# Redesigning a minibinder against a bacterial DUF86 domain-containing protein

The target is a bacterial DUF86 domain-containing protein.

Target sequence: MPSRDWQLRVQDILQAAQDIEDFTADMTFEEFENNKMVVQSVFYNFVIIGEASNNIPDEIKMRDASIPWRIMGDMRNVMAHEYFQVSLRVVWQTVHRSLPPVITKLQDLIA

Starting binder: MSLIDKFKDEVEKEIFEIAKELLKEKEDELKKFGVKRDKIREEIILNVRIAMLFTPAKNEEEVEKVVDEVLEDYEKMLQ

Predicted structure:
Amino acid sequence: MPSRDWQLRVQDILQAAQDIEDFTADMTFEEFENNKMVVQSVFYNFVIIGEASNNIPDEIKMRDASIPWRIMGDMRNVMAHEYFQVSLRVVWQTVHRSLPPVITKLQDLIA
Amino acid sequence: MSLIDKFKDEVEKEIFEIAKELLKEKEDELKKFGVKRDKIREEIILNVRIAMLFTPAKNEEEVEKVVDEVLEDYEKMLQ
């Protein structure tokens, strides 16, 4: 019988993604890049997304291969160890362009 | 016909545009002492990976090939 633990990990990803959207709502890029608390909160939530993604079994990942599971999982190490090379403009664009469709796909996966 | 036009995959075109923007930001560092091409390449690849975080997967080799084409094109323009 499949474990329910993977659904909890998907819910962890969804909560972290929602928090990123909430924290960056109603601000400009200039406000974002100059707000250390928001930037650090976004980075931390990428760590959560990456760690939770790494704990999802491969058989679940295969149910929707359009979700970028490996790249999401790799973000844990990027944000923990390579943060000084990270472009805030790229992060901003990613949050606003790419995050919402993935939220929808993840919601469908656990529906 | 520009280099981007040979990429029919919209994801590859996005990688190309992101890499070009990042390279433009690093242009002075590439020309100045102390910043090696490999360092700039790794920073561009890192940030392309972030940009792809929530987009359908491209394998790392395909990302690296597009980034390398951007770097090669830039280096030809310096000659």

All structures and binding outcomes here are computed by a structure prediction model, not measured.

## Step 1: p.Lys39Leu, p.Leu46Ser, p.Phe54Leu

In the starting binder, our first incumbent, Lys39 grazes target Gln85, Leu46 rests on target Val78, Glu82 and Gln85, and Phe54 fills a largely hydrophobic target patch including Phe46, Met72, Leu99 and Val102. Assessed against the target, the variant is predicted to bind less strongly than the incumbent.

No reliable pose emerges. Shrinking two packing side chains at once may leave too little nonpolar surface to bury.

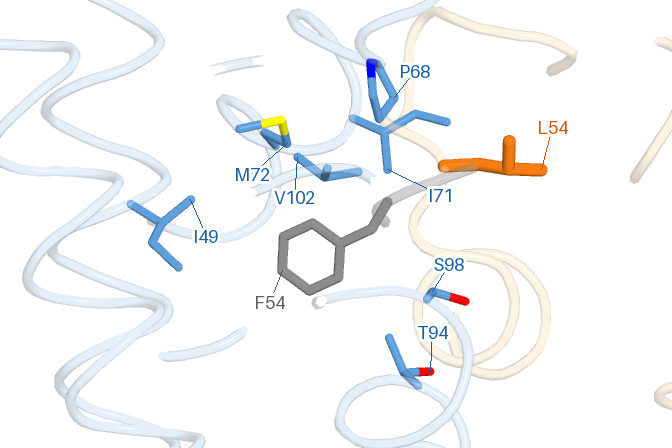
Binder p.Phe54Leu overlaid on the earlier pose, with the old side chain gray, the new one orange, and target residues including Met72 and Val102 blue. Only one of the repeated predictions is pictured each time, with dashes for its possible hydrogen bonds; the text counts only contacts that most of the models share.

## Step 2: p.Ile50Leu, p.Ala51Gln, p.Phe54Val

On the binder's second helix, Ile50 sits against target Met75, Val86 and Val90, while Ala51 brushes target Val90, Thr94 and Ser98. Binder Phe54 occupies its hydrophobic patch. Set against the target, this variant shows a predicted loss in affinity.

The model cannot place it confidently. Valine may underfill the patch, or glutamine may crowd the helix face.

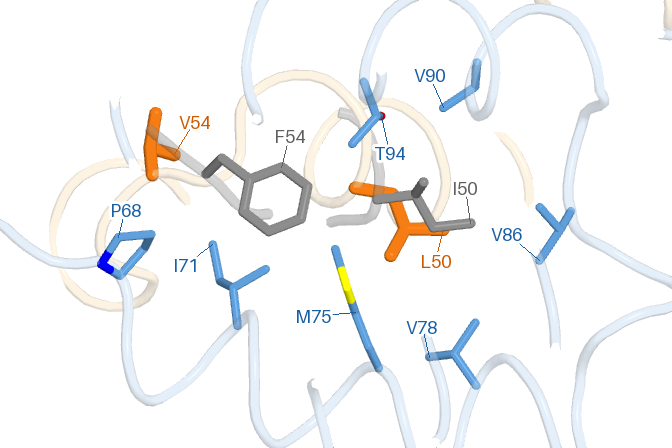
Binder p.Ile50Leu and p.Phe54Val with target Pro68, Met75, Val86 and Val90.

## Step 3: p.Ile15Leu, p.Leu46Met, p.Ala51Glu

Binder Ile15, on the first helix, has no lasting target contact. Binder Leu46 meets target Val78, and binder Ala51 lies near target Val90. The variant probably binds less strongly, according to the model.

Its binding mode is unresolved. One suspect is the glutamate, since a charge beside a nonpolar surface is costly to strip of water.

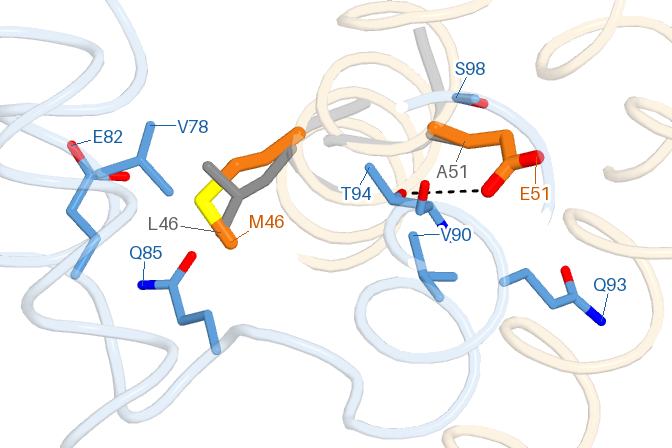
Binder p.Leu46Met and p.Ala51Glu with target Val78, Glu82, Val90 and Thr94.

## Step 4: p.Ile50Leu, p.Phe54Glu, p.Pro56Ala

Binder Ile50 contacts target Met75, Val86 and Val90. In the binder's third helix, Phe54 covers the hydrophobic patch and Pro56 just reaches target Ser66. Under these changes, predicted binding is far better, and the variant becomes the incumbent.

Binder Leu50 keeps target Met75 and Val90 and reaches Met79. Binder Glu54 lies against target Pro68 and forms a salt bridge with target Lys105, while binder Leu53 takes over target Thr94, Ser98, Leu99 and Val102 from the phenylalanine. Binder Glu14 and Glu25 gain hydrogen bonds to target Gln93 and Ser87, respectively.

The likely benefit is a rearrangement that adds a charge pair while keeping the patch covered. No single change can take the credit, and p.Ile50Leu also appears in the losing variant of step 2.

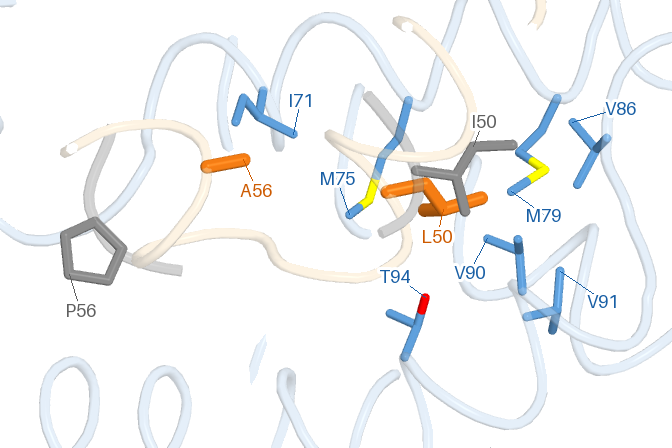
Binder p.Ile50Leu and p.Pro56Ala with target Ile71, Met75, Met79 and Val90.

## Step 5: p.Ala51Val, p.Leu53Gly, p.Ala57Gln

Binder Ala51 now touches target Val90 and makes a backbone hydrogen bond to target Ser98. The binder's loop residue Leu53 covers the patch, and its Ala57 meets target Pro68. The model suggests that this variant binds the target far worse.

There is no dependable pose. Glycine removes the side chain covering the patch and loosens the loop, which could be enough, though both alanines also grow.

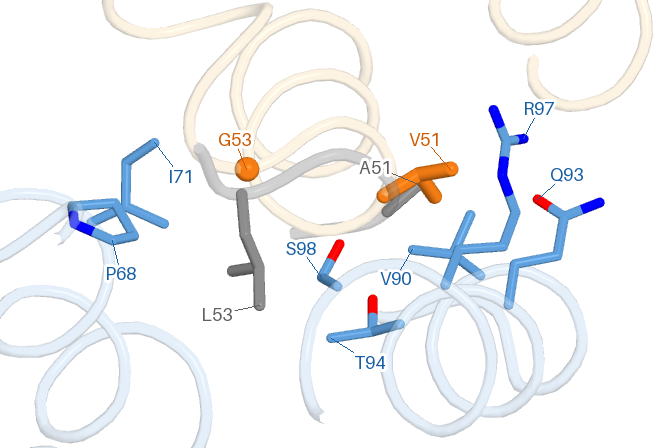
Binder p.Ala51Val and p.Leu53Gly with target Val90, Thr94 and Ser98.

## Step 6: p.Ala51Leu, p.Leu53Phe, p.Ala56Met

Three binder residues are enlarged: Ala51 beside target Val90, Leu53 on target Leu99 and Val102, and Ala56, which skims target Ile71. This binder is expected to bind far less avidly than the incumbent.

Binder Phe53 keeps the patch and adds target Pro68, Ile71 and Met75. However, binder Leu51 leans on target Gln93 instead of Val90, binder Glu14 loses its bond to that glutamine, and binder Leu50 leaves target Met79. The extra bulk seems to disturb the seating of the helices.

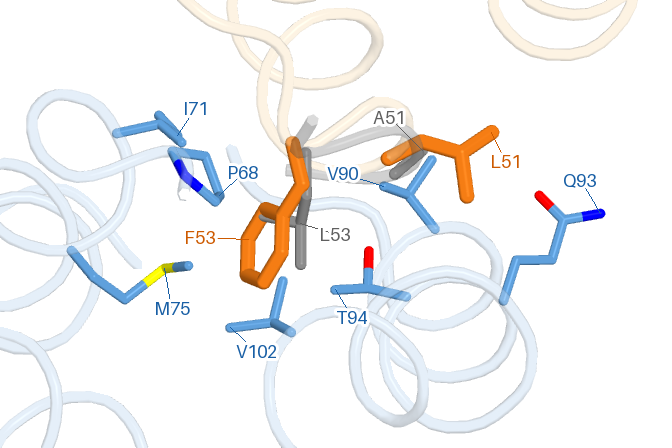
Binder p.Leu53Phe and p.Ala51Leu with target Pro68, Met75, Gln93 and Val102.

## Step 7: p.Leu53Met, p.Glu54Thr, p.Glu60Asp

Binder Leu53 covers the patch, binder Glu54 pairs with target Lys105, and Glu60 on the binder's fourth helix has no regular partner. When binding is assessed, the variant is predicted to hold the target far less strongly than the incumbent.

The model settles on no pose. Threonine cannot form the salt bridge, and flexible methionine may fit the patch less snugly.

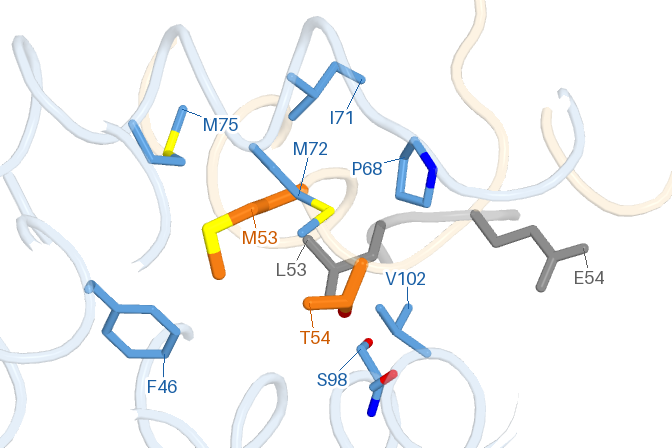
Binder p.Leu53Met and p.Glu54Thr with target Pro68, Ile71 and Val102.

## Step 8: p.Glu43Gln, p.Arg49Ile, p.Glu54Gln

Three binder charges are removed: Glu43 against target Gln85, Arg49 on target Ile71 and near the like-charged Arg70, and Glu54 opposite target Lys105. The computed result is a large loss in affinity.

The placement is uncertain. Any relief from separating the arginines is apparently outweighed, perhaps because glutamine keeps glutamate's shape at binder position 54 without its charge.

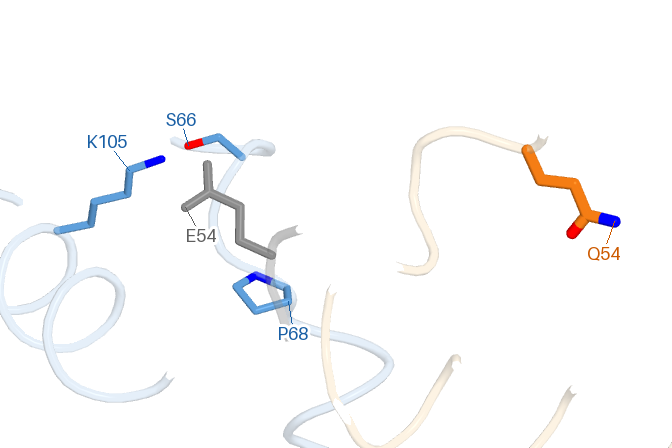
Binder p.Glu54Gln overlaid on the earlier pose, with target Ser66, Pro68 and Lys105.

## Step 9: p.Glu21Gln, p.Leu30Ile, p.Asn47Gln

Glu21 and Leu30, on the binder's first helix, make no consistent target contact. Binder Asn47 hydrogen-bonds to the target backbone at Gln85 and Ser87 and touches target Val90. The variant probably binds more strongly, by the model's estimate, and becomes the incumbent.

Binder Gln47 keeps the bond to target Ser87 and lies across target Val86 and Val90. Binder Ile30 and Lys26 settle on target Phe84, with the lysine also bonding to the backbone of target Gln85, and binder Val35 reaches target Tyr83. Binder Glu42 is no longer close to the like-charged target Glu82, and binder Gln21 stays out of contact. Better enclosure of the target's aromatic loop plausibly explains the gain, though no change is isolated.

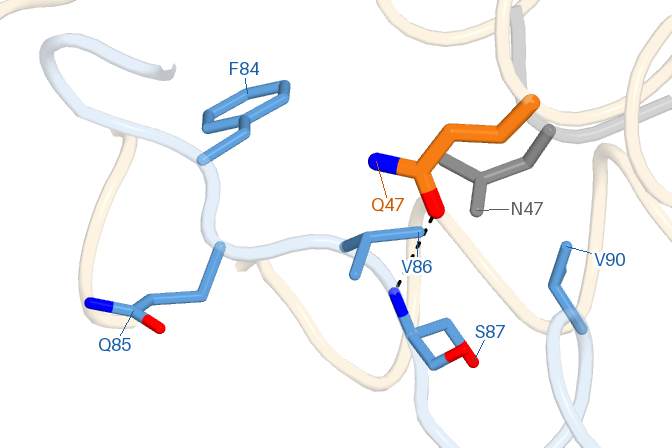
Binder p.Asn47Gln with target Phe84, Val86, Ser87 and Val90.

## Step 10: p.Phe33Tyr, p.Gln47Tyr, p.Glu54Phe

Binder Phe33 grazes target Tyr83, binder Gln47 bonds to target Ser87, and binder Glu54 pairs with target Lys105. Under these changes, modelled binding is far worse.

The pose shifts. Binder Tyr47 bonds to the backbone of target Val78, and binder Leu50 loses target Phe46 and Val90. Binder Phe54 touches target Pro68, Pro101, Val102 and Lys105, but that packing apparently cannot repay the lost salt bridge and altered seating.

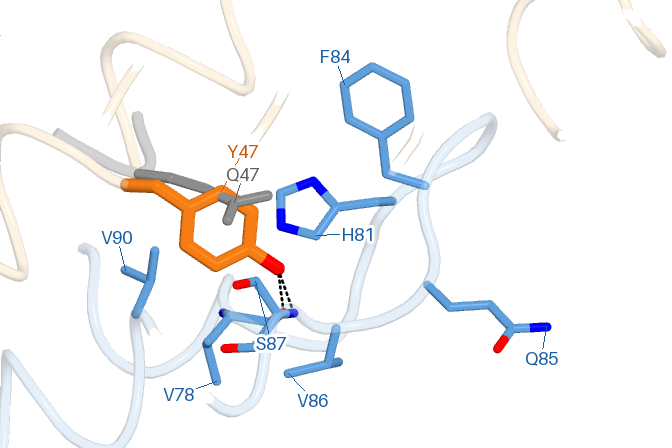
Binder p.Gln47Tyr with target Val78, Ser87 and Val90.

## Step 11: p.Glu14Asp, p.Phe33Tyr, p.Leu50Trp

Binder Glu14 bonds to target Gln93 and pairs with target Arg97. Binder Phe33 borders target Tyr83, and binder Leu50 nestles among target Phe46, Met75 and Val90. The prediction is that this variant probably binds the target worse.

The shorter binder Asp14 hardly reaches target Arg97, and binder Tyr33 has no steady partner. Binder Trp50 spreads over target Met75, Val78, Met79 and Val86, while binder Lys26 and Ile30 release target Phe84. Both the shortened acid and a wedging effect of the indole could contribute.

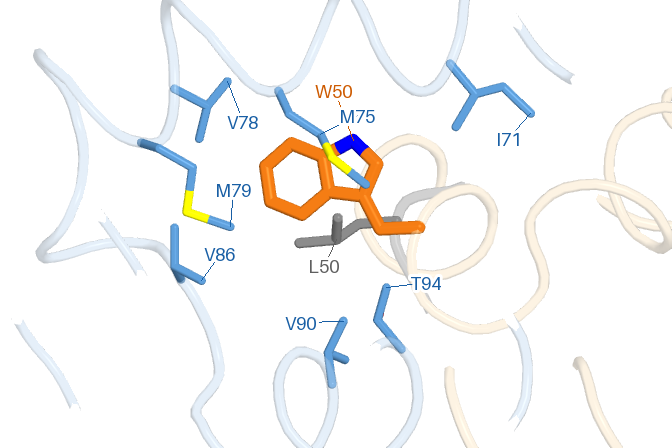
Binder p.Leu50Trp with target Met75, Val78, Met79 and Val86.

## Step 12: p.Glu25Lys, p.Leu50Ile, p.Glu62Leu

Binder Glu25 hydrogen-bonds to target Ser87, binder Leu50 sits by target Met75, and binder Glu62 has no stable target contact. In the model, this binder should bind far less avidly than the incumbent.

No trustworthy complex results. Lysine cannot accept a hydrogen bond as glutamate does, and isoleucine's branching near the backbone may suit this pose poorly.

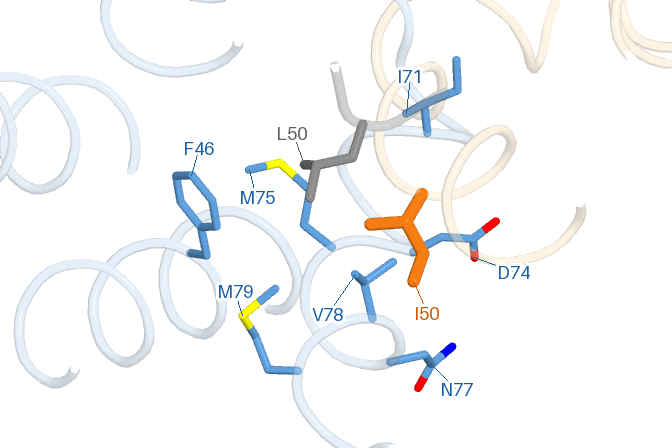
Binder p.Leu50Ile overlaid on the earlier pose, with target Phe46, Met75 and Met79.

## Step 13: p.Arg49Ile, p.Leu53Tyr, p.Glu60Asp

Binder Arg49 lies along target Ile71, binder Leu53 covers target Leu99 and Val102, and binder Glu60 remains unpaired. On assessment, the variant is predicted to bind far less strongly than the incumbent.

Its contacts cannot be read reliably. Tyrosine may be too large and polar for the patch, although p.Arg49Ile and p.Glu60Asp each appear in earlier losses too.

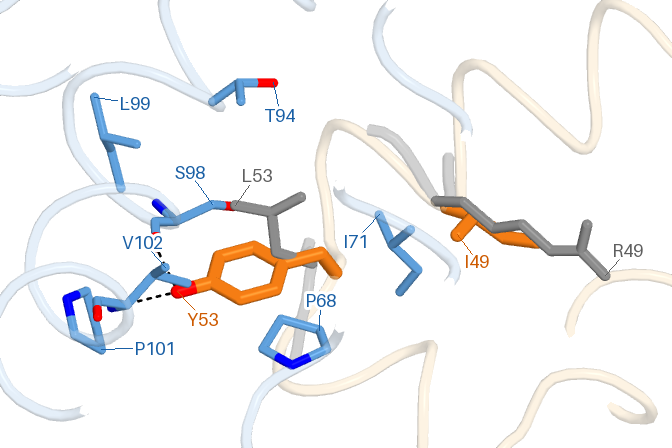
Binder p.Leu53Tyr and p.Arg49Ile with target Ile71, Leu99 and Val102.

## Step 14: p.Lys26Arg, p.Phe33Asp, p.Val35Ala

All three face the target's aromatic loop. Binder Lys26 holds target Phe84 and Gln85, binder Phe33 brushes target Tyr83, and binder Val35 touches both target rings. Against the target, the variant gives a computed loss in affinity.

Binder Arg26 only skims target Phe84, binder Asp33 and Ala35 make no lasting contact, and binder Ile30 also lets go. Binder Gln47 picks up that ring, but seemingly cannot replace the nonpolar cover around it.

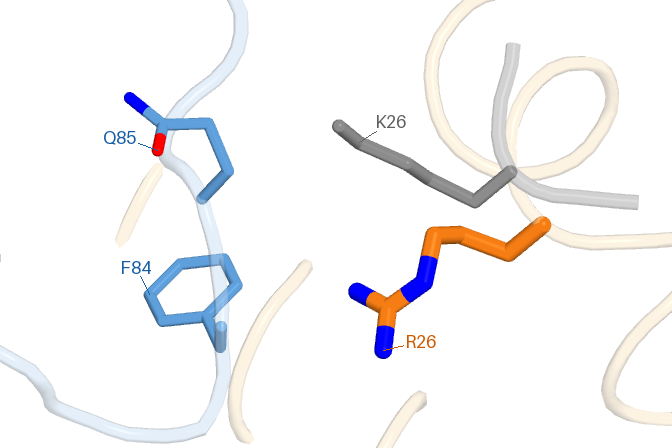
Binder p.Lys26Arg with target Phe84 and Gln85.

## Step 15: p.Glu29Trp, p.Lys39Leu, p.Glu43Arg

Binder Glu29 lightly touches target Tyr83 and Phe84, and binder Lys39 forms a salt bridge with target Glu82. Binder Glu43 hydrogen-bonds to target His81 and rests on target Phe84. The variant probably binds far less strongly, the model indicates.

It yields no convincing pose. Leucine forfeits the salt bridge, and arginine is likely a poor substitute for the acid beside the histidine.

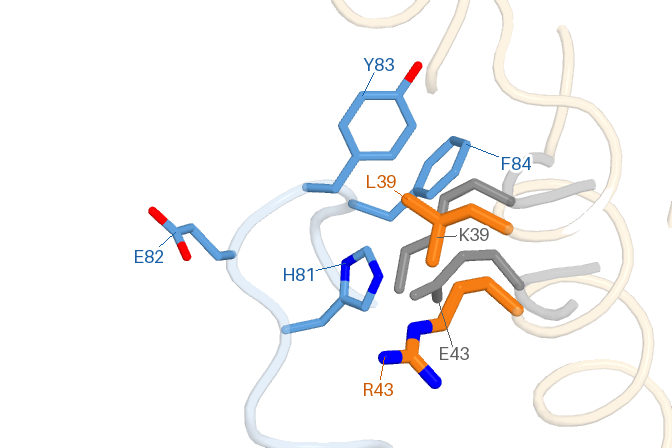
Binder p.Glu43Arg and p.Lys39Leu with target His81, Glu82 and Phe84.

## Step 16: p.Leu50Ile, p.Met52Leu, p.Glu54Phe

Binder Leu50, by target Met75, and binder Glu54, by target Lys105, revert to their starting identities. Binder Met52 only grazes target Gln93 and Ser98. Under these changes, predicted binding is far worse.

The model cannot position the variant with confidence. Undoing two changes from step 4 plausibly undoes that step's rearrangement.

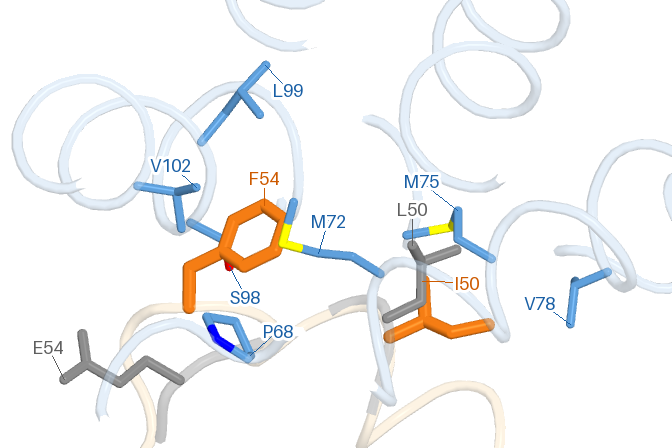
Binder p.Leu50Ile and p.Glu54Phe with target Pro68, Met75 and Val102.

## Step 17: p.Ile30Leu, p.Val35Glu, p.Ala51Glu

Binder Ile30 and Val35 flank target Phe84, and binder Ala51 sits against target Val90. By prediction, the variant binds the target far worse.

No clear binding mode appears. Both glutamates replace side chains facing nonpolar target surface, so the cost of burying charge is a reasonable explanation.

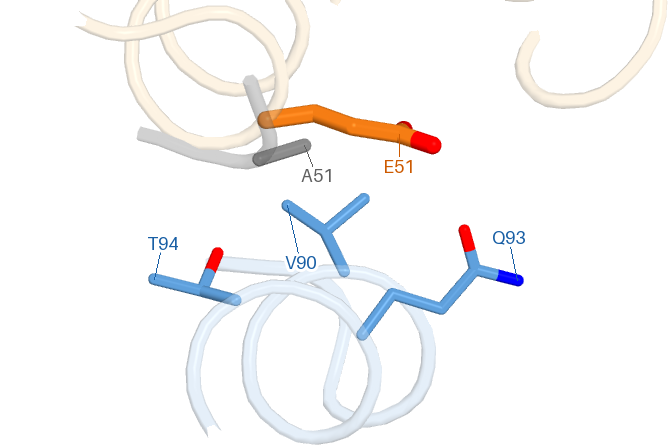
Binder p.Ala51Glu with target Val90, Gln93 and Thr94.

## Step 18: p.Gln47Asn, p.Ala51Lys, p.Met52Tyr

Binder Gln47 spans target Val86, Ser87 and Val90, binder Ala51 meets target Val90, and binder Met52 skims target Gln93 and Ser98. This binder is expected to bind far less avidly than the incumbent.

Binder Asn47 regains the backbone of target Gln85, while binder Lys26 loses both that bond and target Phe84. Binder Lys51 bonds to target Gln93 as binder Glu14 gives it up, and binder Tyr52 hardly contacts the target. The new hydrogen bonds appear to displace existing ones.

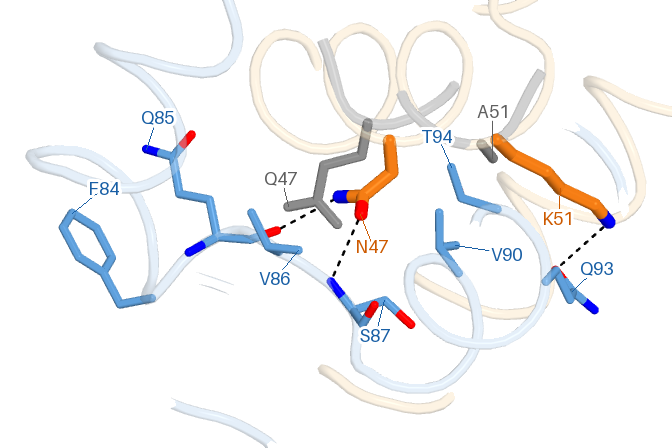
Binder p.Gln47Asn and p.Ala51Lys with target Gln85, Ser87 and Gln93.

## The resulting design

The best design is the step 9 variant, predicted to bind far better than the start, with a confidently modelled interface. It carries p.Glu21Gln, p.Leu30Ile, p.Asn47Gln, p.Ile50Leu, p.Phe54Glu and p.Pro56Ala.

Final binder: MSLIDKFKDEVEKEIFEIAKQLLKEKEDEIKKFGVKRDKIREEIILQVRLAMLETAAKNEEEVEKVVDEVLEDYEKMLQ

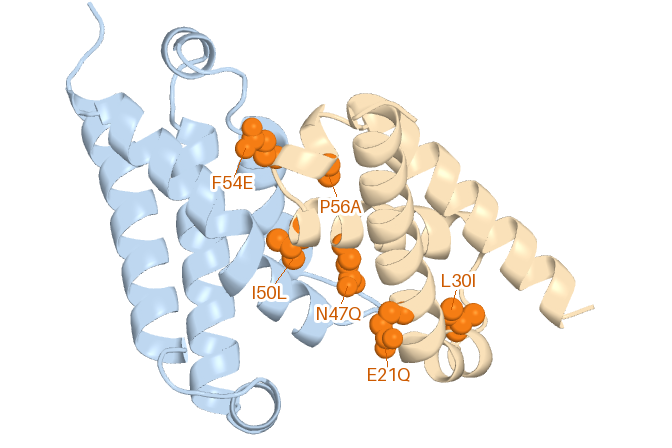
The whole final complex, with the target pale blue, the binder pale orange, and side chains that differ from the start as orange spheres.

## What this target wants from a binder

Because every step combines changes, single-position preferences are inferences. At the center, the predictions favor medium aliphatic side chains: binder Leu50 against target Phe46, Met75 and Val90, and binder Leu53 against target Leu99 and Val102. Between them, binder Ala51 is best kept small, since every variant enlarging it loses.

Around target Tyr83 and Phe84, they favor nonpolar cover from binder Ile30, Val35, Ile40 and the stem of Lys26, with binder Gln47 bonding to the nearby target backbone. At the rim, they favor matched polar partners: binder Glu54 with target Lys105, binder Glu14 with target Gln93 and Arg97, binder Glu25 with target Ser87, binder Lys39 with target Glu82, and binder Glu43 with target His81.

The predictions argue against aromatics at binder positions 47, 50 and 53, charges at 35 and 51, and removing the acid at 54. A larger side chain can touch more of the target and still accompany weaker predicted binding when contacts elsewhere give way.